# Mutating a minibinder against 6-carboxy-5,6,7,8-tetrahydropterin synthase

The target is 6-carboxy-5,6,7,8-tetrahydropterin synthase from Novosphingobium.

Target sequence: MTKALTGASAILQVAHTGPDGRLHGHTYEVTGWWEGEPCAVEMQARLQSWLEKFDHQSLPPRMSRAEDIGRQCMMALGCTAVDVNRPLERLYARIEP

Starting binder sequence: GLRERLERSGASDERLELPDGVYEVVANQYPLRNLPGLAVAEIFIERISGDSSEVTAANLVRPASRRFSASDLTADQVRSILRNAARYQ

Structure prediction before any mutation:
């Protein structure tokens, strides 16, 4: 039996204050994955709209890790899985239930 | 090609020695909406050739959701970009 996941990605650019008191910025590629074969373009629009709430901002410590962002995305958008990646740094995070 | 992440470290301003060659630079700069007057700059550098005579003009316009440029640069041009990026700590 074949399982299909529909994926959509968008860019998120955020900062957080590190332990040294300095701002650290990251450019994330956030990808949501959904079962049920929804329309990919519609899912991308929902992802972009959700990410705009945080984009170009300094985030609080509870959202400073890629995994934290991924968990919030999954809860907000009902994703089956979320990737929160920094491809230019070759660093990857994946959230699954 | 090699990919190096730009980093600032320590209390001293160290000059980065770069081998001659052509470098590709990706720079992301964005203001912070909830911290007026502050912006983040991320600089990523990759040497794509050891022969600086292979420099070619390459400019790309990226999608509007991101700001960055990619070009083939000489070692001197990379050093200039790094000096400018130091103002975004």
């Amino acid at each position: 039996m074949t399982k299909a996941l529909t994926g959509a990605s968008a860019i998120l650019q955020v900062a957080h204050t590190g332990p040294d008191g300095r701002l650290h910025g990251h450019t994330y590629e956030v990808t949501g994955w959904w079962e049920g074969e929804p329309c990919a373009v519609e899912m991308q629009a929902r992802l972009q709209s959700w990410l705009e709430k945080f984009d170009h901002q300094s985030l609080p410590p509870r959202m400073s890790r890629a995994e934290d962002i991924g968990r919030q995305c999954m809860m907000a958008l009902g994703c089956t899985a979320v990737d929160v990646n920094r491809p230019l740094e070759r660093l990857y995070a994946r959230i699954e239930p | 090609g090699l990919r190096e992440r730009l980093e600032r470290s320590g209390a001293s301003d160290e000059r980065l020695e770069l081998p001659d060659g052509v470098y590709e630079v990706v720079a992301n700069q964005y203001p912070l909406r909830n911290l007026p007057g502050l912006a983040v700059a991320e600089i990523f550098i990759e040497r794509i050739s050891g022969d600086s005579s292979e420099v070619t003009a390459a400019n790309l316009v990226r999608p509007a959701s991101r700001r960055f440029s990619a070009s083939d640069l000489t070692a001197d041009q990379v050093r200039s970009i790094l000096r400018n990026a130091a103002r975004y700590q």

All structures and outcomes here are predicted by computation, and none has been measured in an experiment.

## Candidate 1: S to D at position 53

Binder S53 sits in a loop and has no dependable contacts, because the starting design cannot be placed reliably on the target. In the prediction, mutating it to D appears to improve binding greatly, and this becomes the working design.

D53 forms a salt bridge with target R90. The pairing of opposite charges plausibly helps the binder settle into one orientation.

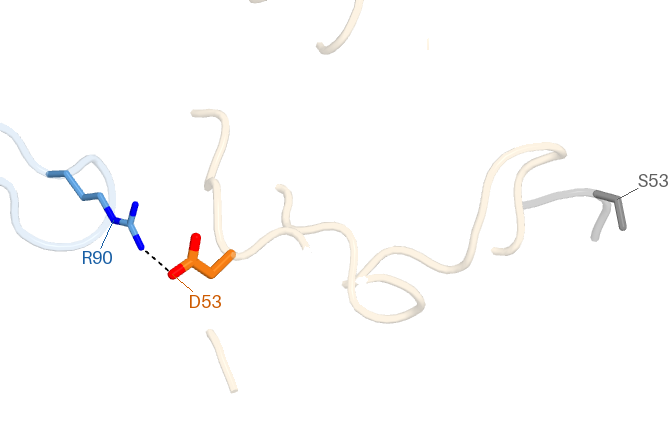
S to D at position 53 near target R90, with the old binder laid onto the new pose, the old side chain gray, the new one orange and the target blue. These views use one predicted model apiece and draw its polar contacts as dashes; the discussion ignores those that don't recur across predictions.

## Candidate 2: R to Y at position 8, Y to L at 30, F to V at 44, D to Y at 53

Binder R8 lies against target I11 and Q13, hydrogen-bonds to Q13 and H56, and pairs with D55. On the binder's strands, Y30 touches target Q13 and H56 and bonds to the V14 backbone, while F44 rests on L88 and E89. Binder D53 holds the salt bridge.

As for these mutations, the binder ends up binding far worse in the model, so they are dropped. No reliable pose remains. Charge pairs and aromatic rings disappear together, so the loss cannot be assigned to one change.

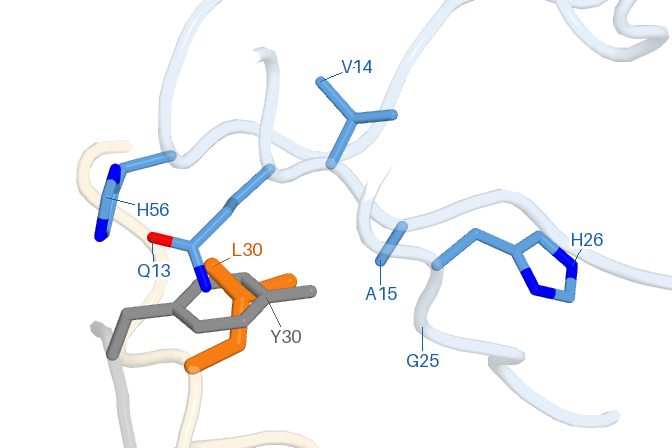
Y to L at position 30, with target Q13, V14, G25 and H56.

## Candidate 3: E to R at position 14, Y to W at 30, A to V at 41, S to D at 52

Of these binder residues, only Y30 steadily touches the target, at Q13, V14 and H56. For this variant, predicted affinity rises, and all four mutations enter the working design.

W30 gives up the backbone hydrogen bond but spreads across target Q13, V14, G25, H26 and H56. Binder P31 also reaches H56, while L6 and R8 lose some packing. The other new residues make no lasting contact. The broader ring is thus the likeliest contributor, though it is not tested alone.

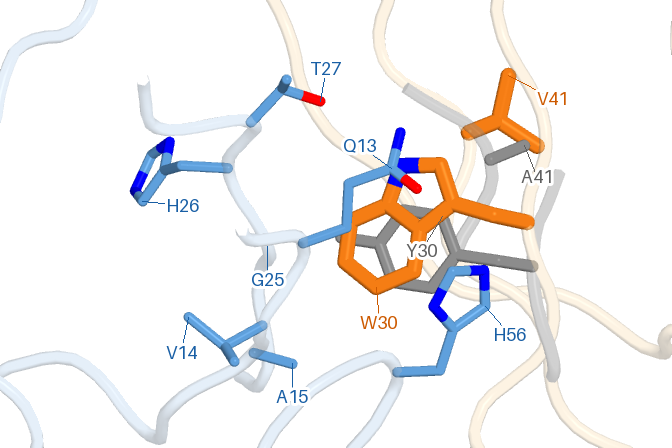
Y to W at position 30 and A to V at 41, with target Q13, V14, G25, H26 and H56.

## Candidate 4: R to F at position 5, L to Y at 6, L to A at 32, E to R at 42

In the binder's first helix, R5 and L6 lean on target L88. Binder L32, in a loop, touches target A15 and Q57. From the third strand, binder E42 lies along target H26 and T27 and hydrogen-bonds to T27, including its backbone.

Relative to the working design, this candidate is predicted to bind far worse and is discarded. The model finds no convincing placement. Reversing the charge at 42 could break the T27 bonds, but the bulkier helix residues or the shortened residue 32 may also matter.

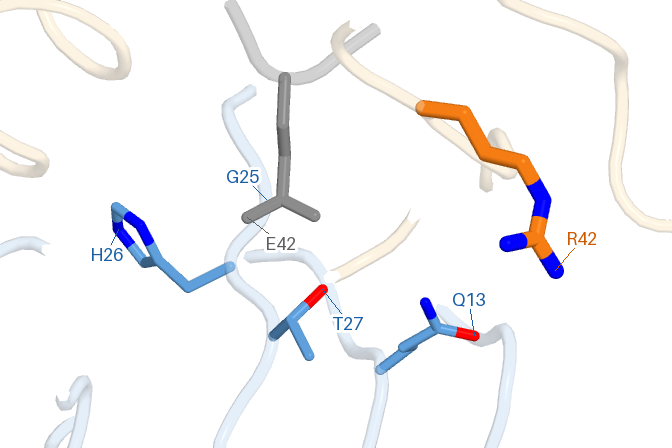
E to R at position 42, laid onto the earlier pose, with target G25, H26 and T27.

## Candidate 5: L to F at position 32, R to E at 33, E to R at 42, F to V at 44

Binder R33 hydrogen-bonds to the backbone of target E52, D55 and H56 and lies against H56 and Q57. Binder L32 covers target A15 and Q57, E42 holds T27, and F44 meets L88 and E89.

The predicted affinity conferred by these mutations trails that of the working design by a wide margin, and none is kept. The pose becomes uncertain. Arginine can donate hydrogen bonds to backbone carbonyls and glutamate cannot, which suggests one cause among several.

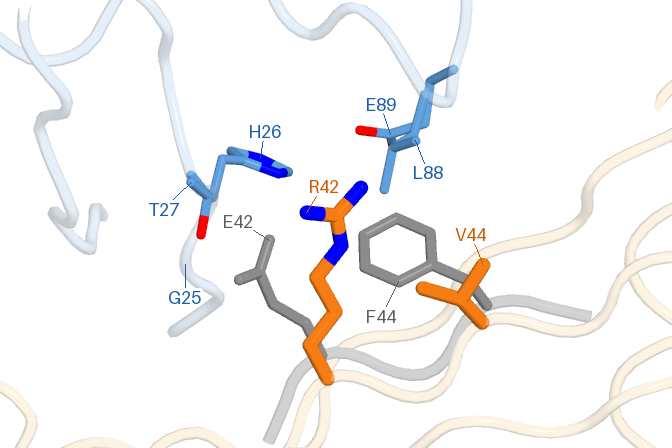
E to R at position 42 and F to V at 44, laid onto the earlier pose, with target H26, T27, L88 and E89.

## Candidate 6: G to K at position 37

Binder G37 is a loop residue with no regular target contact. Mutating it to K appears to have essentially no effect on predicted binding, and the working design stays as it is.

K37 also stays clear of the target, probably explaining why it is tolerated. Binder R8 picks up target I11 and binder V55 picks up L88, without evident benefit.

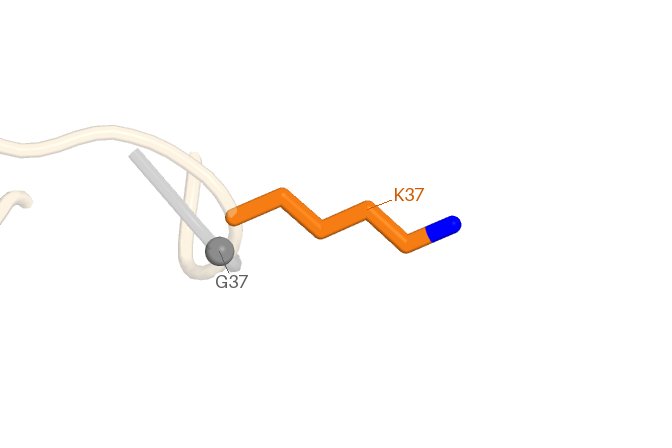
G to K at position 37, with no target residue near enough to draw.

## Candidate 7: E to D at position 7, N to D at 28, R to Q at 66, R to P at 67

Binder N28, on the second strand, only grazes target Q13 and T27. The other three are loop residues without steady contacts. As for this set, the binder ends up binding better in the model, and the working design takes all four mutations.

D28 hydrogen-bonds to target Q13, and binder E42 now also touches G25. A carboxylate is a good acceptor for a glutamine amide, so D28 may explain the gain, although the loop mutations could act indirectly.

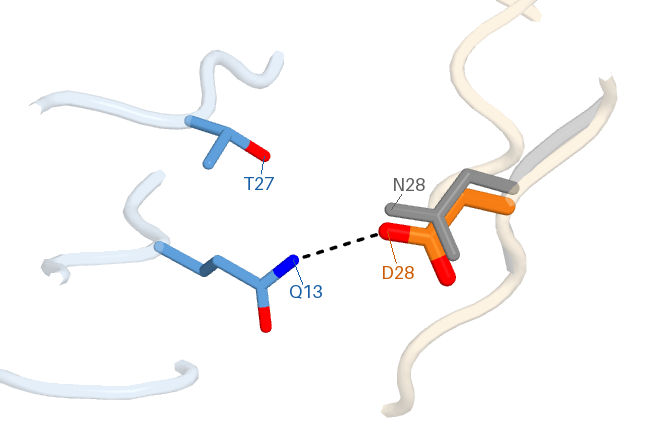
N to D at position 28, with target Q13 and T27.

## Candidate 8: E to S at position 42

Binder E42 runs along target G25, H26 and T27 and hydrogen-bonds to T27. For the serine variant, predicted affinity falls steeply, so E42 stays.

S42 hardly reaches target Q13 and T27. Binder D28 also loses its bond to Q13, W30 leaves G25, and L2 leaves L88. This lone mutation suggests that glutamate's reach and carboxylate support the surrounding interface.

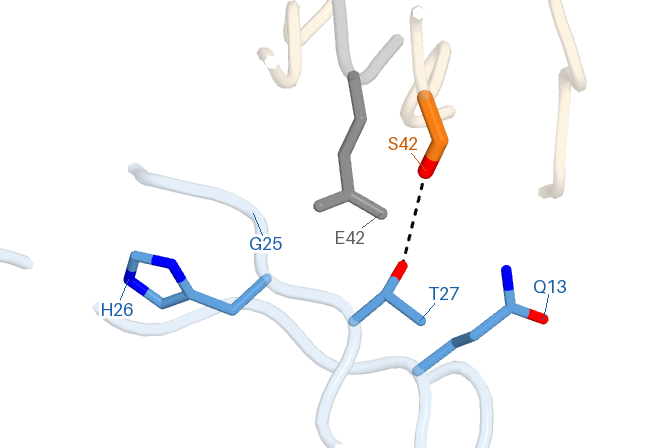
E to S at position 42, with target Q13, G25, H26 and T27.

## Candidate 9: W to Q at position 30, P to T at 31, R to Y at 33, L to T at 35

Binder W30 covers target Q13, V14, G25 and H56, and P31 brushes H56. Binder R33 bonds to the target's backbone at E52, D55 and H56, while L35 touches S58.

Relative to the working design, this candidate is expected to bind much worse and is set aside. It has no trustworthy pose. Losing both the large ring and the arginine probably removes too much support.

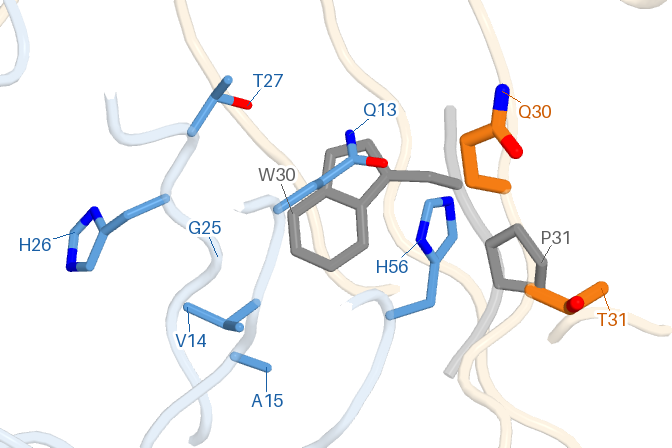
W to Q at position 30 and P to T at 31, with target Q13, V14, G25 and H56.

## Candidate 10: L to A at position 2, E to D at 42, S to D at 69, A to G at 85

Binder L2 rests on target L88 and E42 spans G25 to T27, while binder S69 and A85 have no stable contacts. The computed affinity of this candidate lies far below that of the working design, which is retained.

A2 scarcely touches L88. D42 keeps a hydrogen bond to T27 but loses the backbone bond and the packing, suggesting that charge cannot replace length. Glycine may also loosen the binder's second helix. New contacts from binder Y88 to target E89 and L91 do not compensate.

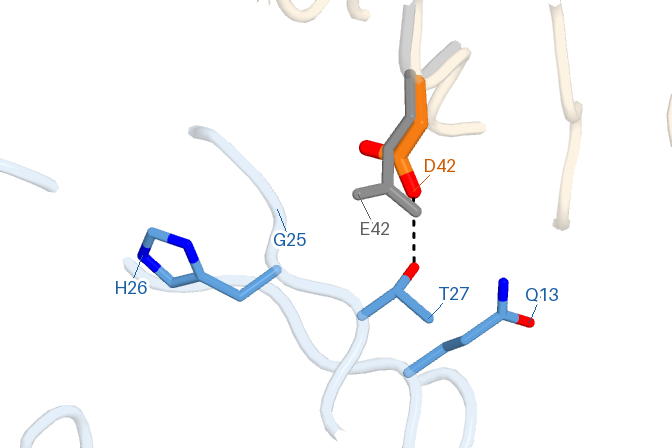
E to D at position 42, with target G25, H26 and T27.

## Candidate 11: L to F at position 2, L to N at 32, R to S at 33, Y to M at 88

Binder L2 contacts target L88, L32 contacts A15 and Q57, and R33 grips the backbone around H56. Binder Y88 has no consistent partner. Together, these mutations appear to impair predicted binding severely and are not adopted.

The binder can no longer be placed with confidence. The shorter polar residues at 32 and 33 plausibly weaken its hold around target H56 and Q57.

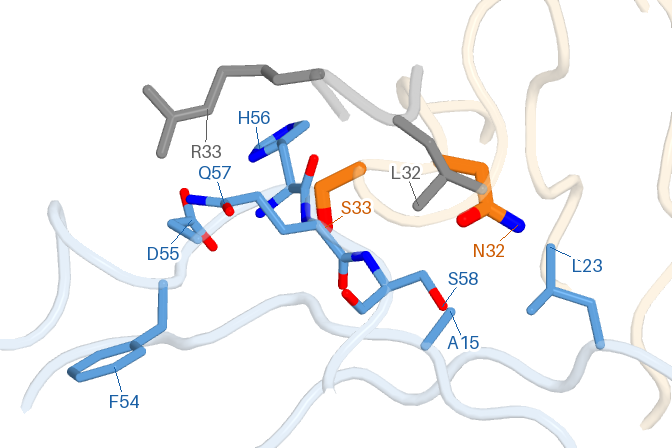
L to N at position 32 and R to S at 33, laid onto the earlier pose, with target A15, D55, H56 and Q57.

## Candidate 12: D to N at position 28, W to Y at 30, E to D at 42, A to L at 57

Binder D28 bonds to target Q13, W30 spans Q13, V14, G25 and H56, E42 follows G25 to T27, and A57 touches E89. As for these mutations, the binder ends up with much weaker predicted binding, and they are rejected.

N28 only skims Q13. Y30 bonds to the V14 backbone but misses G25, and D42 retains just a bond to T27. L57 still touches E89, while binder V40 and F44 lose contacts. Undoing earlier mutations while shortening residue 42 seems to thin the packing around target G25.

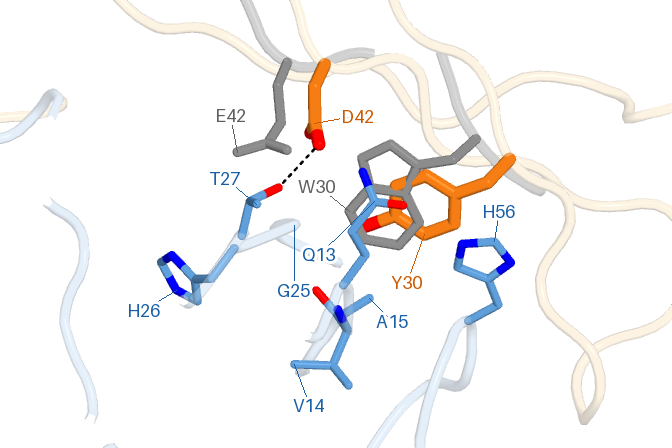
W to Y at position 30 and E to D at 42, with target Q13, V14, G25, T27 and H56.

## Candidate 13: W to H at position 30, P to Q at 31, N to H at 59, V to L at 61

Binder W30 and P31 meet at target H56, with W30 extending to Q13, V14 and G25. On the binder's fourth strand, N59 touches target H24 and G25 and bonds to the G25 backbone, and V61 contacts L23.

For this variant, modelled affinity drops sharply, and the working design is unchanged. No dependable pose emerges. A smaller ring at 30 and larger residues on the fourth strand could each spoil the fit.

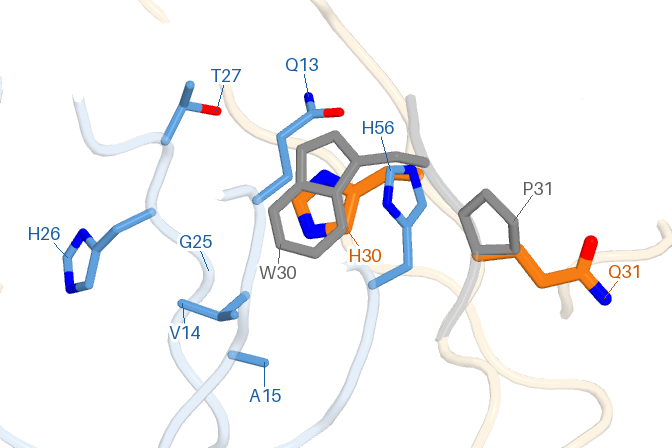
W to H at position 30 and P to Q at 31, with target Q13, V14, G25 and H56.

## Candidate 14: L to N at position 32

Binder L32 lies against target A15 and Q57. Relative to the working design, the asparagine variant is predicted to bind far worse, so leucine remains.

N32 keeps Q57 and adds a hydrogen bond to target S58, but leaves A15. Binder W30, L35 and V55 gain contacts while V40 loses G25. The new bond apparently cannot repay the loss of leucine's nonpolar fit against A15.

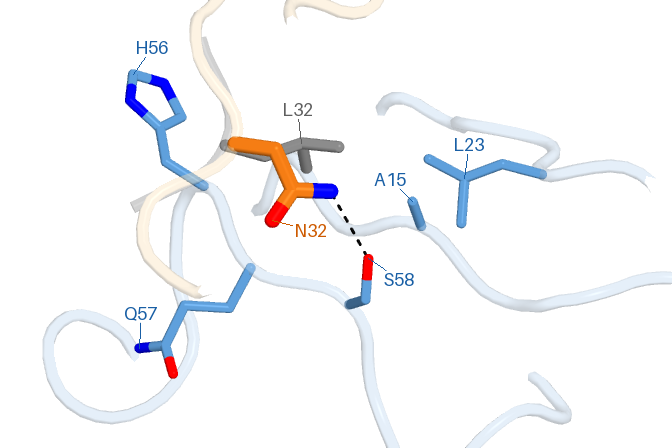
L to N at position 32, with target A15, Q57 and S58.

## Candidate 15: W to F at position 30, D to S at 53, N to V at 59, Q to D at 66

Binder W30 reaches target Q13, V14, G25 and H56, and N59 bonds to the G25 backbone. Binder D53 is by now only in marginal contact with target R90, and Q66 has no steady partner. The predicted affinity conferred by these mutations trails that of the working design, and they are left behind.

F30 keeps Q13, V14 and H56 but misses G25, as does binder E42. V59 touches H24 and G25 without the hydrogen bond. These losses may explain the decline. S53 hydrogen-bonds to R90, so a pose no longer requires the salt bridge.

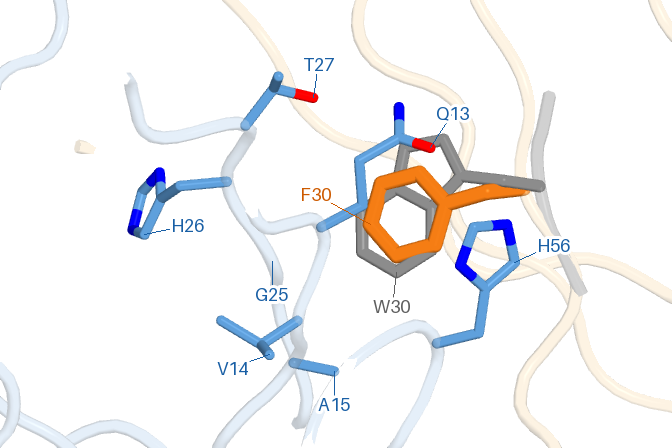
W to F at position 30, with target Q13, V14, G25 and H56.

## Candidate 16: R to S at position 5, R to Y at 33, N to S at 34, L to K at 35

Binder R5 leans on target L88, and R33 bonds to the backbone at E52, D55 and H56. Binder N34 touches target Q57 and bonds to the S58 backbone, and L35 also touches S58.

These mutations appear to impair binding heavily in the model and are not carried forward. The binder has no clear placement, possibly because much of its contact loop is replaced at once.

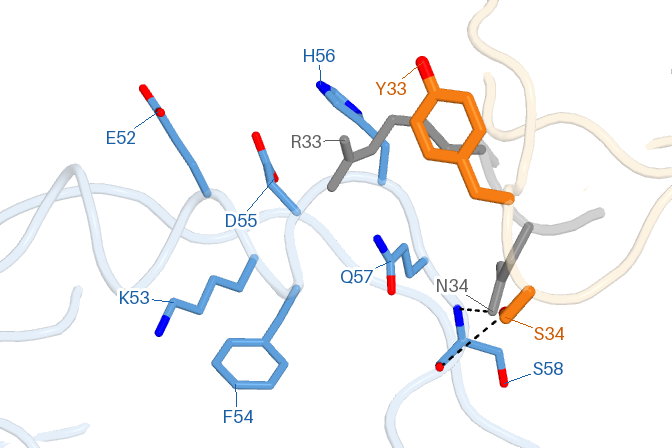
R to Y at position 33 and N to S at 34, with target E52 and D55 through S58.

## Candidate 17: W to T at position 30

Binder W30 bridges target Q13, V14, G25 and H56. As for threonine here, the binder ends up binding far worse in the prediction, and W30 is kept.

T30 touches only H56, and the pose shifts. Despite new contacts elsewhere, binder D28 loses its bond to Q13, and V40 and E42 leave G25. This single mutation suggests that the broad ring holds its neighbors in position.

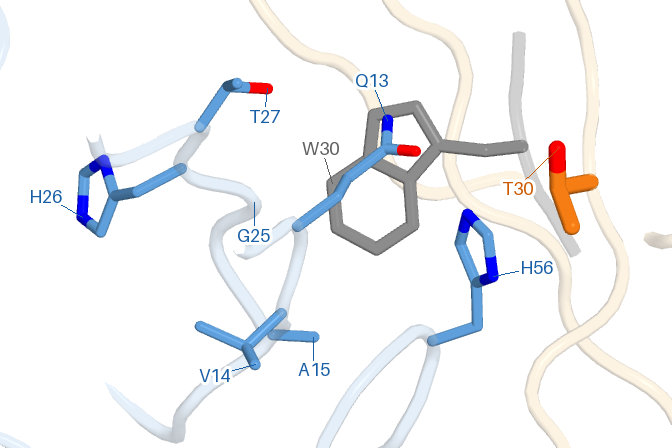
W to T at position 30, with target Q13, V14, G25 and H56.

## Candidate 18: L to D at position 2, R to I at 8, L to M at 32, E to S at 42

Binder L2 rests on target L88, R8 bonds to Q13, L32 touches A15 and Q57, and E42 holds G25 to T27. For this variant, predicted affinity falls a long way, and the working design stands.

The binder moves on the target, and D2 and I8 make no steady contact. M32 trades A15 for S58, and S42 bonds to Q13 instead of T27. Serine at 42 is already very costly alone, so it could account for much of the loss.

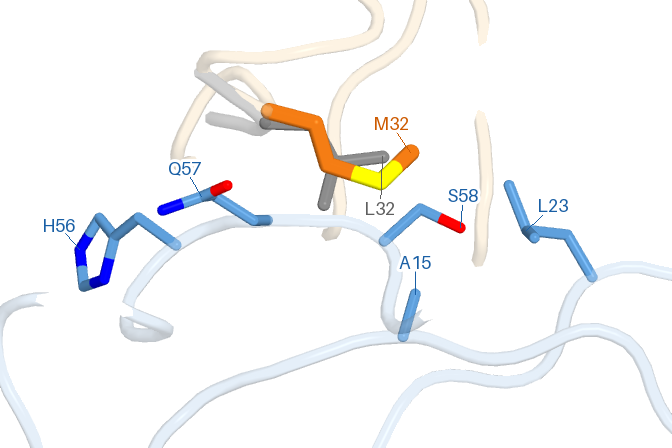
L to M at position 32, with target A15, Q57 and S58.

## What this target wants from a binder

The best design overall is candidate 7, which includes the mutations of candidates 1 and 3. It has a confidently modelled interface and is predicted to bind far better than the start.

Final binder sequence: GLRERLDRSGASDRRLELPDGVYEVVADQWPLRNLPGLAVVEIFIERISGDDDEVTAANLVRPASQPFSASDLTADQVRSILRNAARYQ

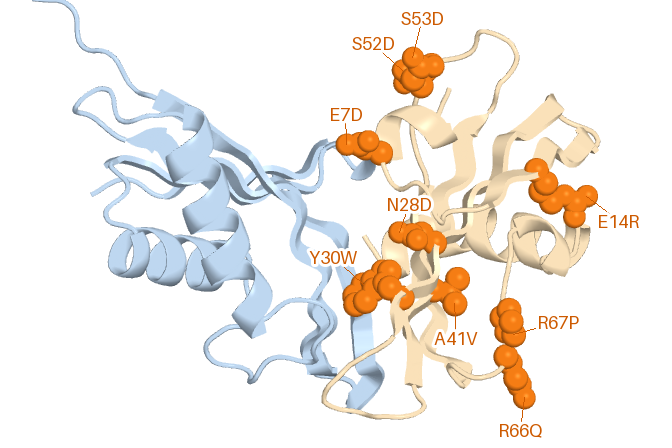
The final complex, with the target pale blue, the binder pale orange and side chains that differ from the start as orange spheres.

The predictions favor a broad aromatic ring at binder position 30, best supplied by W, across target Q13, V14, G25 and H56. They favor the long acidic E at 42, bonded to target T27, and the nonpolar L at 32, against target A15 and Q57. Single mutations support all three.

Evidence elsewhere comes mostly from combined mutations. It favors hydrogen-bonding side chains on the binder: R8 and D28 for target Q13, and R33, N34 and N59 for the target's backbone. Binder L2, R5, L6 and F44 supply packing around target L88. D53 helps establish the predicted pose, although its salt bridge later fades.

The predictions argue against shrinking binder residues 30 or 42, trading the leucine at 32 for a polar residue, or replacing several residues of the loop from 32 to 35 together. An added hydrogen bond or scattered new contacts do not make up for lost packing at the center of this interface.